Side-chain replacements in a minibinder against guanylate kinase

The starting design is a helical minibinder of 75 residues, modelled against guanylate kinase from Nitrospirota. Its first and third helices form most of the interface, lying against several target loops and the start of a target helix. All structures and binding effects described here come from computer prediction, not from measurement.

Target sequence: MINLCHNVGGAVGVTGKKLLFVVSGPSGVGKSTLCRHILKTIPDIRLSVSYTTRKPRSGETDGKEYKFISETEFHTKISEHAFAEYAEVYGRLYGTPWKELEQESGSNTDILLDIDVQGARQVMKTLQKAVTVFILPPSLEVLRTRLVERATDTTDEQERRFQKSQDEMRSYSEYQYTIRNETLEQAIEELQSVIMAERVRTTHIDAAHVFR

Starting binder sequence: EVTDEDYDKFNIIWDYIKKIYKKYLKKGIDLSPLDLLKLAKKKFPKIMTNKFTNMFLDQYLDAIVEHILDVKLKQ

The predicted pose of the binder on its target:
């Protein structure tokens, strides 16, 4: 009761719980582009900024795409139980701190998580109210092209990447929603529809202010 | 293990890929990630050994795909 009362502080004209949307999918499907476009078209939602141990790419800014930290600092945060989820992806660590999920940027701002399938499973286990969305690529042929299997001379490495992607794709059935990424425009529209539908789900509505 | 020199080389390849994709798209040619890597190998054959290319893809495959999508959305 007490926590629910604090969590349902009504913004003017808006009544609802703060929602957590988890977007995941295999490498190469364009998750981040999709998520960034959601931020441009849907109000009162923000993208969570993860910590990572990889170096920034040219054009990236610390605190914008990621918070770039050392492996030592990342492991310290693990020992402090600071992460809601973390995963190793191609030898680099990524993690979502609990503070990102509790961040106060307007009490009614929903949160969008763009994370690896390993991290999504962790969130599903510990945050069962999260709305989970899987981005499915249109075909294995397109996925092979995106994984650039013919660009390397190592057949073993190509097969390893392909098997990893197939394993990740099989996890779609663990998610509440699956978006087929046929075109970016359609995928954006479908993700928008999921977000808007979840915002109006009765179990996510706090109508107490209407009855005052 | 990825060295500081490798990271400098990653950015050289990445900046080239971003530039060449925009160049070809303005000509109406929608290069795939594979096409971009083939062009990068031709441009920087001494850098893009098999080992280097695998390390690069581990960290940049998603970035390549996302850049393609981002550029197309603005066109």
């Amino acid at each position: 009761m007490i926590n629910l009362c604090h969590n349902v502080g009504g913004a003017v004209g808006v009544t609802g719980k703060k929602l957590l949307f988890v977007v995941s999918g295999p490498s190469g499907v364009g998750k981040s582009t999709l998520c960034r476009h959601i931020l441009k078209t849907i109000p009162d939602i923000r993208l969570s900024v993860s910590y990572t141990t990889r170096k920034p790419r040219s054009g990236e800014t610390d605190g914008k795409e990621y918070k770039f930290i050392s492996e030592t600092e990342f492991h310290t945060k693990i020992s402090e139980h600071a992460f809601a989820e973390y995963a190793e992806v191609y030898g680099r660590l990524y993690g979502t701190p609990w503070k990102e999920l509790e961040q106060e940027s307007g009490s009614n701002t929903d949160i969008l998580l763009d994370i690896d399938v390993q991290g999504a499973r962790q969130v599903m286990k510990t945050l069962q109210k999260a709305v989970t969305v899987f981005i499915l690529p249109p075909s294995l042929e397109v996925l092979r092209t995106r994984l650039v299997e013919r660009a390397t001379d190592t057949t073993d490495e190509q097969e390893r990447r392909f098997q990893k992607s197939q394993d990740e794709m099989r996890s779609y059935s663990e998610y509440q929603y699956t978006i087929r990424n046929e075109t970016l425009e359609q995928a954006i529209e479908e993700l928008q529809s999921v977000i808007m539908a979840e915002r109006v789900r009765t179990t996510h509505i706090d109508a107490a202010h209407v009855f005052r | 293990e990825v060295t500081d020199e490798d990271y400098d080389k990653f950015n050289i390849i990445w900046d080239y890929i971003k530039k060449i994709y925009k160049k070809y798209l303005k000509k109406g040619i929608d290069l795939s990630p594979l096409d971009l890597l083939k062009l990068a190998k031709k441009k920087f054959p001494k850098i893009m050994t098999n080992k280097f290319t695998n390390m690069f893809l581990d960290q940049y495959l998603d970035a390549i795909v996302e850049h393609i999508l981002d550029v197309k959305l603005k066109q």

On the binder's first helix, N11, W14, D15 and K18 hydrogen-bond to target S58, while Y7 touches target K55 and R92. The third helix runs past target R57, over target S27 and G28, and on to target T33, R36 and L184. The second helix meets target R150 and A151. Each round alters the parent sequence, the best design up to that point. Residues belong to the binder unless assigned to the target.

Round 1 combines L57Y and Q59E in the third helix, and the pair is predicted to stabilize the complex. L57 rests on target V148, whereas Y57 lies against target R150 and hydrogen-bonds to the backbone of target R146. Q59 offers a backbone hydrogen bond to target R57, while E59 forms salt bridges with target R54 and R92. The binder also shifts, bringing Y7, F10 and N11 into new contacts with the target loop from R54 to R57. An acid plausibly suits these arginines, but the two replacements share the credit, and both enter the parent sequence.

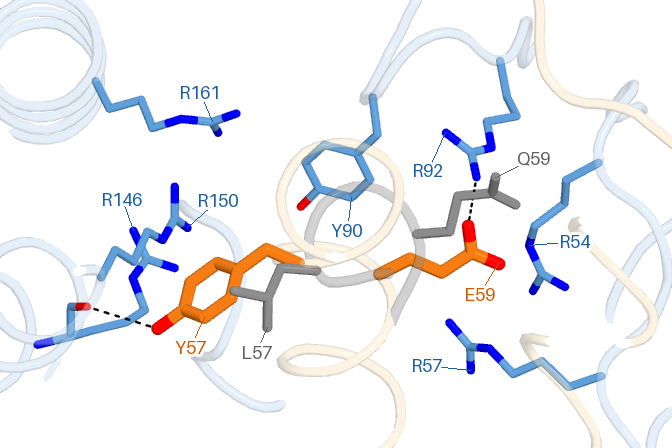
L57Y and Q59E near target R54, R92, R146 and R150, with old side chains in gray, new ones in orange and target residues in blue. Here and below, any dashes link polar atoms that lie close in one sampled model; some don't hold up in repeat predictions, and the text doesn't count them.

Round 2 introduces E1S, S32T and E66D, and the design ranks higher. Binder positions 1 and 32 lie in loops and have no lasting contact with the target before or after. In the third helix, E66 reaches target S32, T33 and R57, whereas the shorter D66 concentrates its hydrogen bonds on target T33, including its backbone. A short carboxylate often fits well at the start of a helix, where T33 sits. That is a likely explanation, though E66D is not tested alone. All three replacements are carried forward.

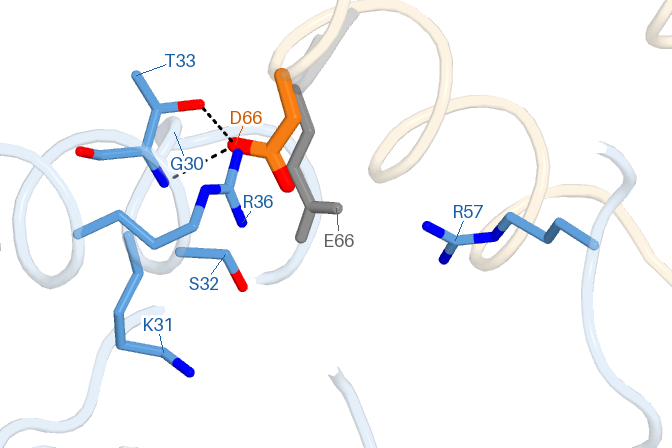
E66D beside target S32, T33, R36 and R57.

In round 3, F56I in the third helix is disfavored by the calculation. F56 leans on target R92, but I56 makes no steady contact, and Y7 loses its hydrogen bond to the same arginine. Other contacts appear, including one from the V2 backbone to target R92, so the contacts give no clear verdict. Isoleucine branches close to the backbone and may sit less comfortably in this helix. F56 stays.

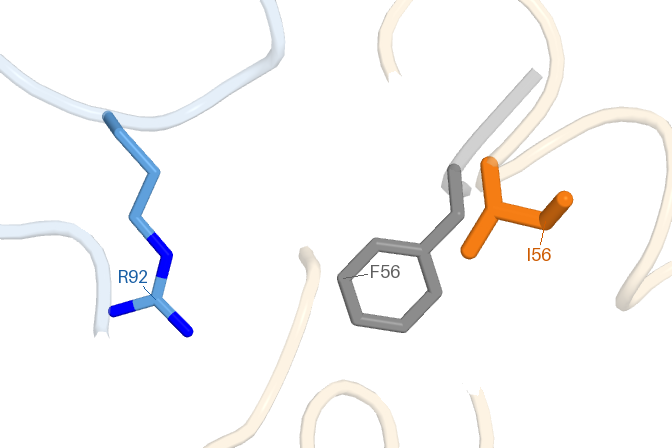
F56I next to target R92.

Round 4 makes N11S in the first helix, which is predicted to destabilize the complex greatly. N11 hydrogen-bonds to the backbone of target P56 and S58 and nestles against target R57 and S58. S11 keeps none of this. Serine is polar too, but it seems too short to span the loop as the asparagine amide does, and N11 is retained.

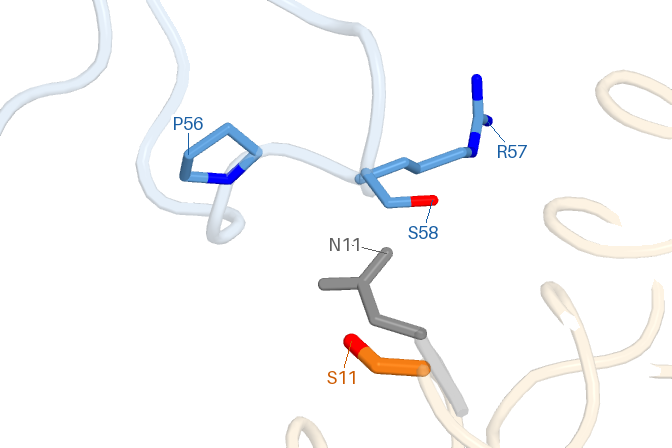
N11S facing target P56, R57 and S58.

With E59Y and D66T, round 5 ranks below the parent sequence. E59 by now pairs with target R54, R57 and R92. Y59 trades these salt bridges for packing on target Y90 and R92 and hydrogen bonds involving backbone atoms. T66 only grazes target T33, where D66 is hydrogen-bonded, and the first helix loses some contacts. Two acids leave together, so the cost cannot be assigned to either. Neither replacement is kept.

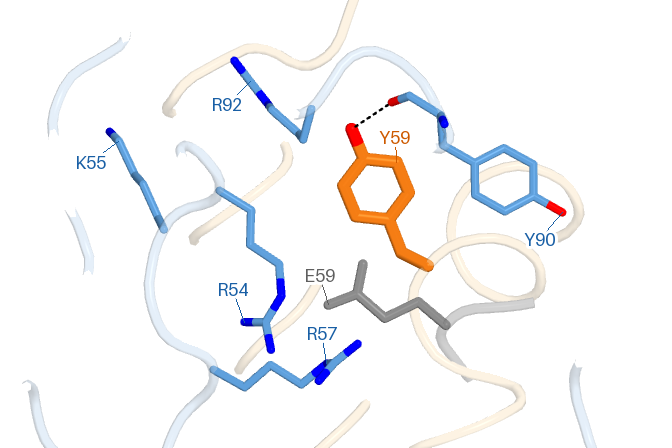
E59Y among target R54, R57, Y90 and R92.

Round 6 tests D66Y alone, and the calculation strongly disfavors it. The model can no longer place the binder with confidence, so there are no new contacts to read. Presumably a bulky, neutral ring cannot stand in for the compact carboxylate that bonds to target T33. D66 remains.

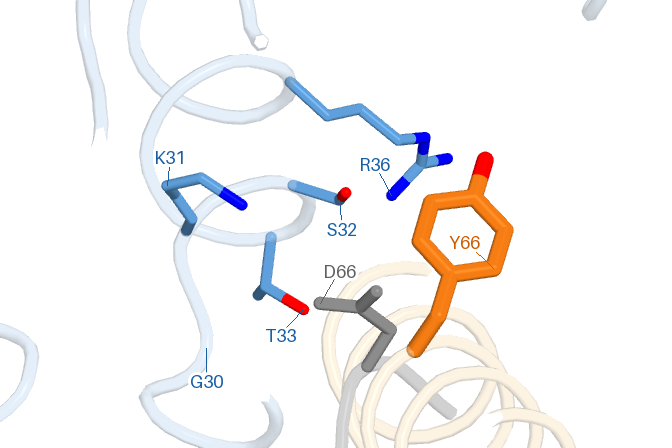
D66Y with target G30, K31, S32, T33 and R36.

Round 7 brings together D15H, E59Y and L61N, and the variant ranks far lower. H15 loses the hydrogen bond that D15 makes to target S58. Y59 again lies on target R92 without the salt bridges, and N61 exchanges the leucine's contact with target G28 for a hydrogen bond to target S27. As in round 5, Y7, F10 and N11 lose contacts with the target loop, suggesting that E59 helps seat the first helix. The blame cannot be divided, and all three are discarded.

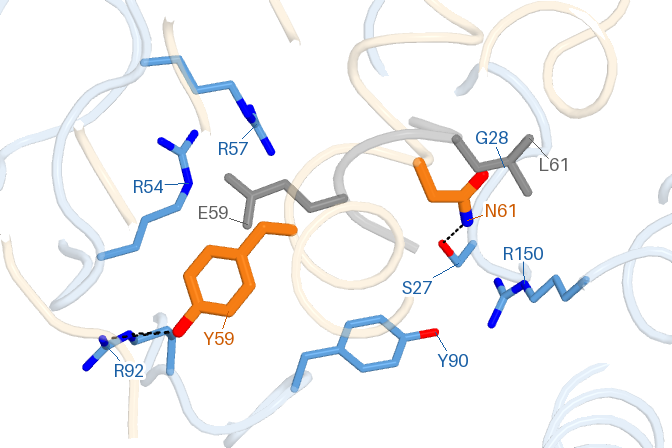
E59Y and L61N near target S27, G28, R54, R57 and R92.

Round 8 reverses a charge with E59K, and a large destabilization of the complex is predicted. K59 finds a hydrogen bond to target Y94, but it gives up the salt bridges and puts a positive charge close to target R54. Contacts at the start of the first helix also rearrange. This single replacement supports the inference that the arginine cluster favors an acid at position 59, consistent with the glutamine and tyrosine variants. The parent sequence keeps E59.

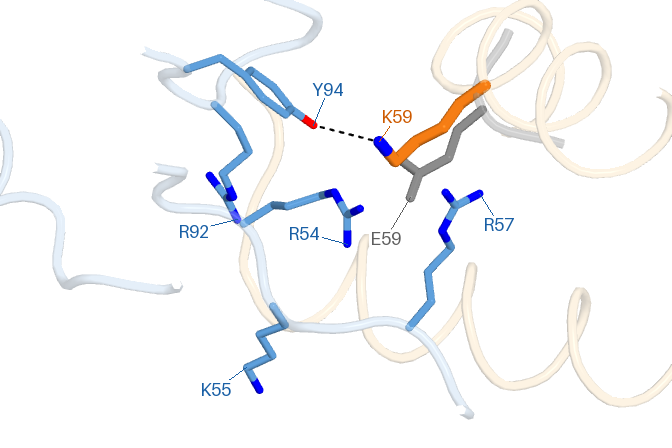
E59K among target R54, R57, R92 and Y94.

In round 9, K38Q, F56W and A63K are together heavily disfavored, and no reliable binding arrangement emerges. K38, in the second helix, has no steady target contact in the parent sequence, while F56 touches target R92 and A63 sits against target R57. Lysine at position 63 could both crowd and repel that arginine, but the larger tryptophan may also interfere. The set is dropped.

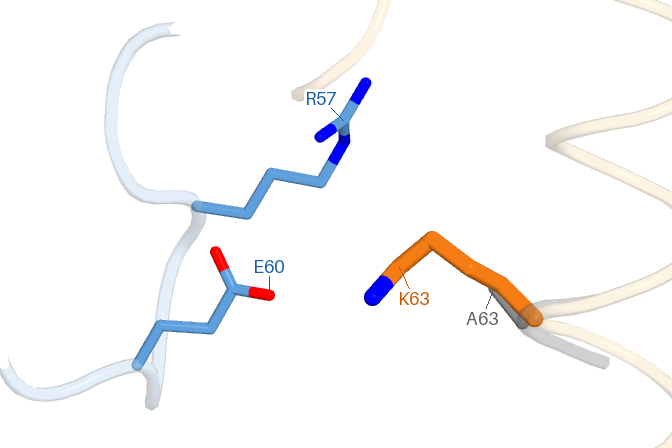
A63K with target R57 and E60.

Round 10 combines W14T, D58W and D66L and falls far down the ranking, again with the binder's placement uncertain. In the parent sequence, W14 only brushes target R57 and S58, D58 hydrogen-bonds to target S27 and lies against target Y90, and D66 holds target T33. Replacing both acids with hydrophobic side chains probably leaves polar target groups poorly matched, although no one replacement is isolated. None is adopted.

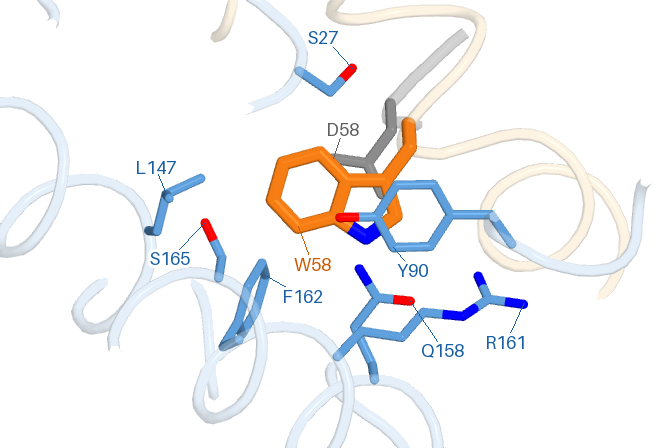
D58W with target S27, Y90, L147 and R161.

Round 11 makes D4N near the start of the first helix, and the ranking is essentially unchanged. The salt bridge from D4 to target K55 dwindles to a faint contact, while Y57 gains a contact with target R161. This peripheral charge pair appears to matter much less than those of E59. With no clear gain, D4 stays.

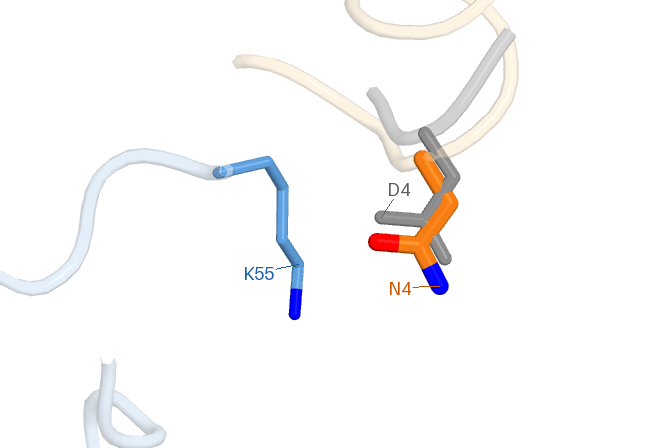
D4N beside target K55.

Round 12 tries F56M, which is favored by the calculation. M56 has no steady target contact, so the phenylalanine's packing on target R92 disappears, as does the hydrogen bond from Y7. The backbones of V2 and T3 now bond to that arginine, and D4 settles against target K55. Much of this also happens with isoleucine, so the contacts do not fully explain the opposite outcomes. Flexible, unbranched methionine may simply fit the helix better. M56 joins the parent sequence.

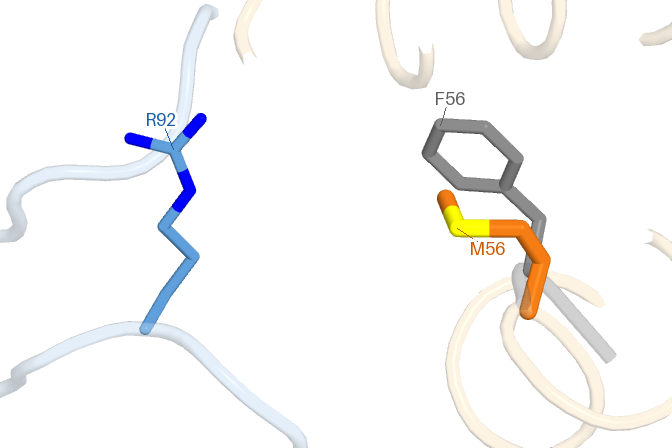
F56M next to target R92.

Round 13 pairs D62L with L73H, both in the third helix, and is predicted to destabilize the complex severely. The model finds no dependable placement for the binder. D62 lies on target S27 and hydrogen-bonds to the backbone of target G28, which a leucine side chain cannot do. L73 rests on target H37 and L184, where histidine would be more polar. Either change could be responsible, and both are rejected.

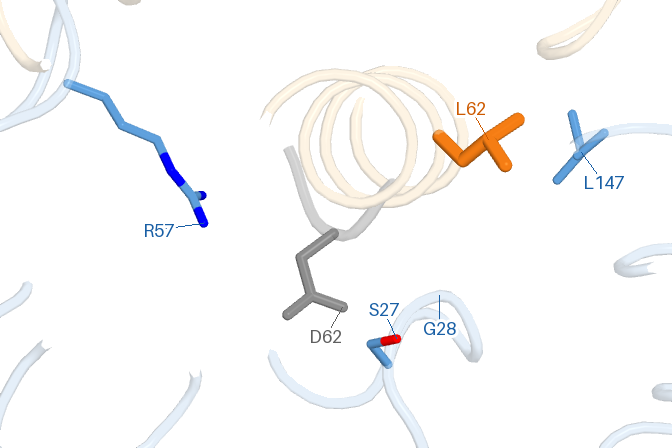
D62L, laid onto the earlier design's pose, near target S27, G28, R57 and L147.

In round 14, L69N in the third helix leaves the design about level with the parent sequence. N69 touches target T33 and L184 just as L69 does, although neighboring D70 loses its packing on that threonine. The site seems to accept a polar side chain of similar size. L69 is retained.

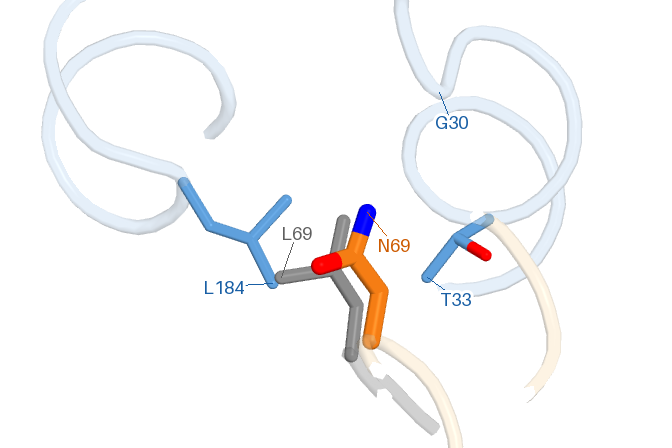
L69N near target G30, T33 and L184.

Round 15 introduces N11Y and L73F, and the design ranks much lower. Y11 hydrogen-bonds to the backbone of target K55 instead of target P56 and S58. W14 and K18 lose contacts with target S58, and E59 loses its salt bridge to target R54. F73 keeps the leucine's partners and adds target E185. Given round 4, position 11 is the likelier cause, since neither a smaller nor a larger side chain reproduces the asparagine's bonds. Neither replacement is carried forward.

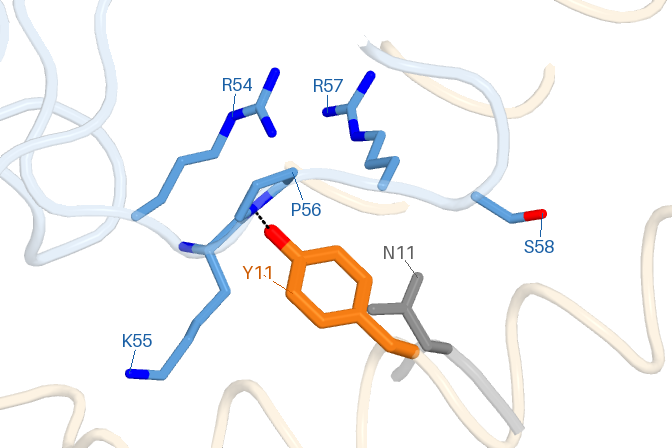
N11Y facing target K55, P56, R57 and S58.

Round 16 makes H67F in the third helix, with no appreciable effect on predicted stability. Neither side chain is in steady contact with the target, so the added hydrophobic surface has no apparent partner. H67 stays.

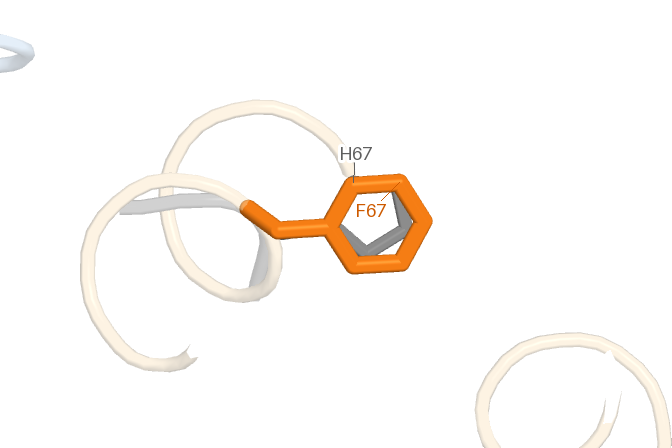
H67F, with no target residue close enough to be drawn.

The best design is the parent sequence established in round 12, carrying E1S, S32T, F56M, L57Y, Q59E and E66D. It ranks far above the starting design, and its interface is predicted with confidence.

Final binder sequence: SVTDEDYDKFNIIWDYIKKIYKKYLKKGIDLTPLDLLKLAKKKFPKIMTNKFTNMMYDEYLDAIVDHILDVKLKQ

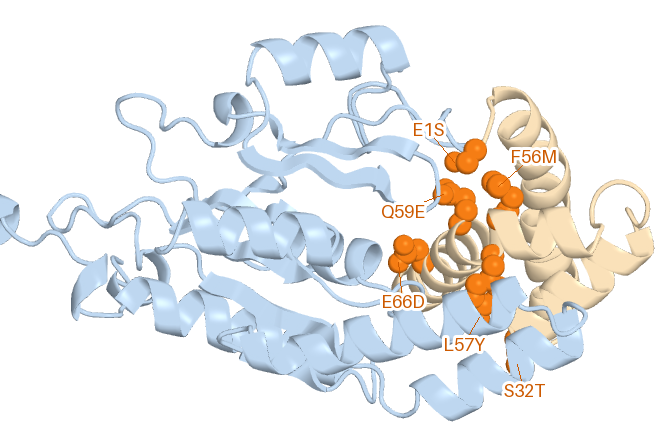
The final complex, with the target in pale blue, the binder in pale orange and side chains that differ from the start as orange spheres.

For this target, the predictions favor an acidic third helix and a first helix that hydrogen-bonds to the loop around target S58. The clearest preferences are asparagine at position 11 for that loop's backbone, glutamate at 59 for target R54 and R57, and aspartate at 66 for target T33. Methionine is favored over phenylalanine or isoleucine at 56, apparently for indirect reasons.

With less certainty, because they change only alongside other replacements, the predictions also favor aspartates at 58 and 62 near target S27 and G28, D15 at target S58, a small residue at 63 against target R57, and Y57, L61 and L73 for packing. Positions 4, 67 and 69 tolerate the replacements tried. The changes to avoid are shortening or enlarging N11, placing a positive charge beside the arginine cluster, and exchanging the third helix's interface acids for bulky or hydrophobic side chains.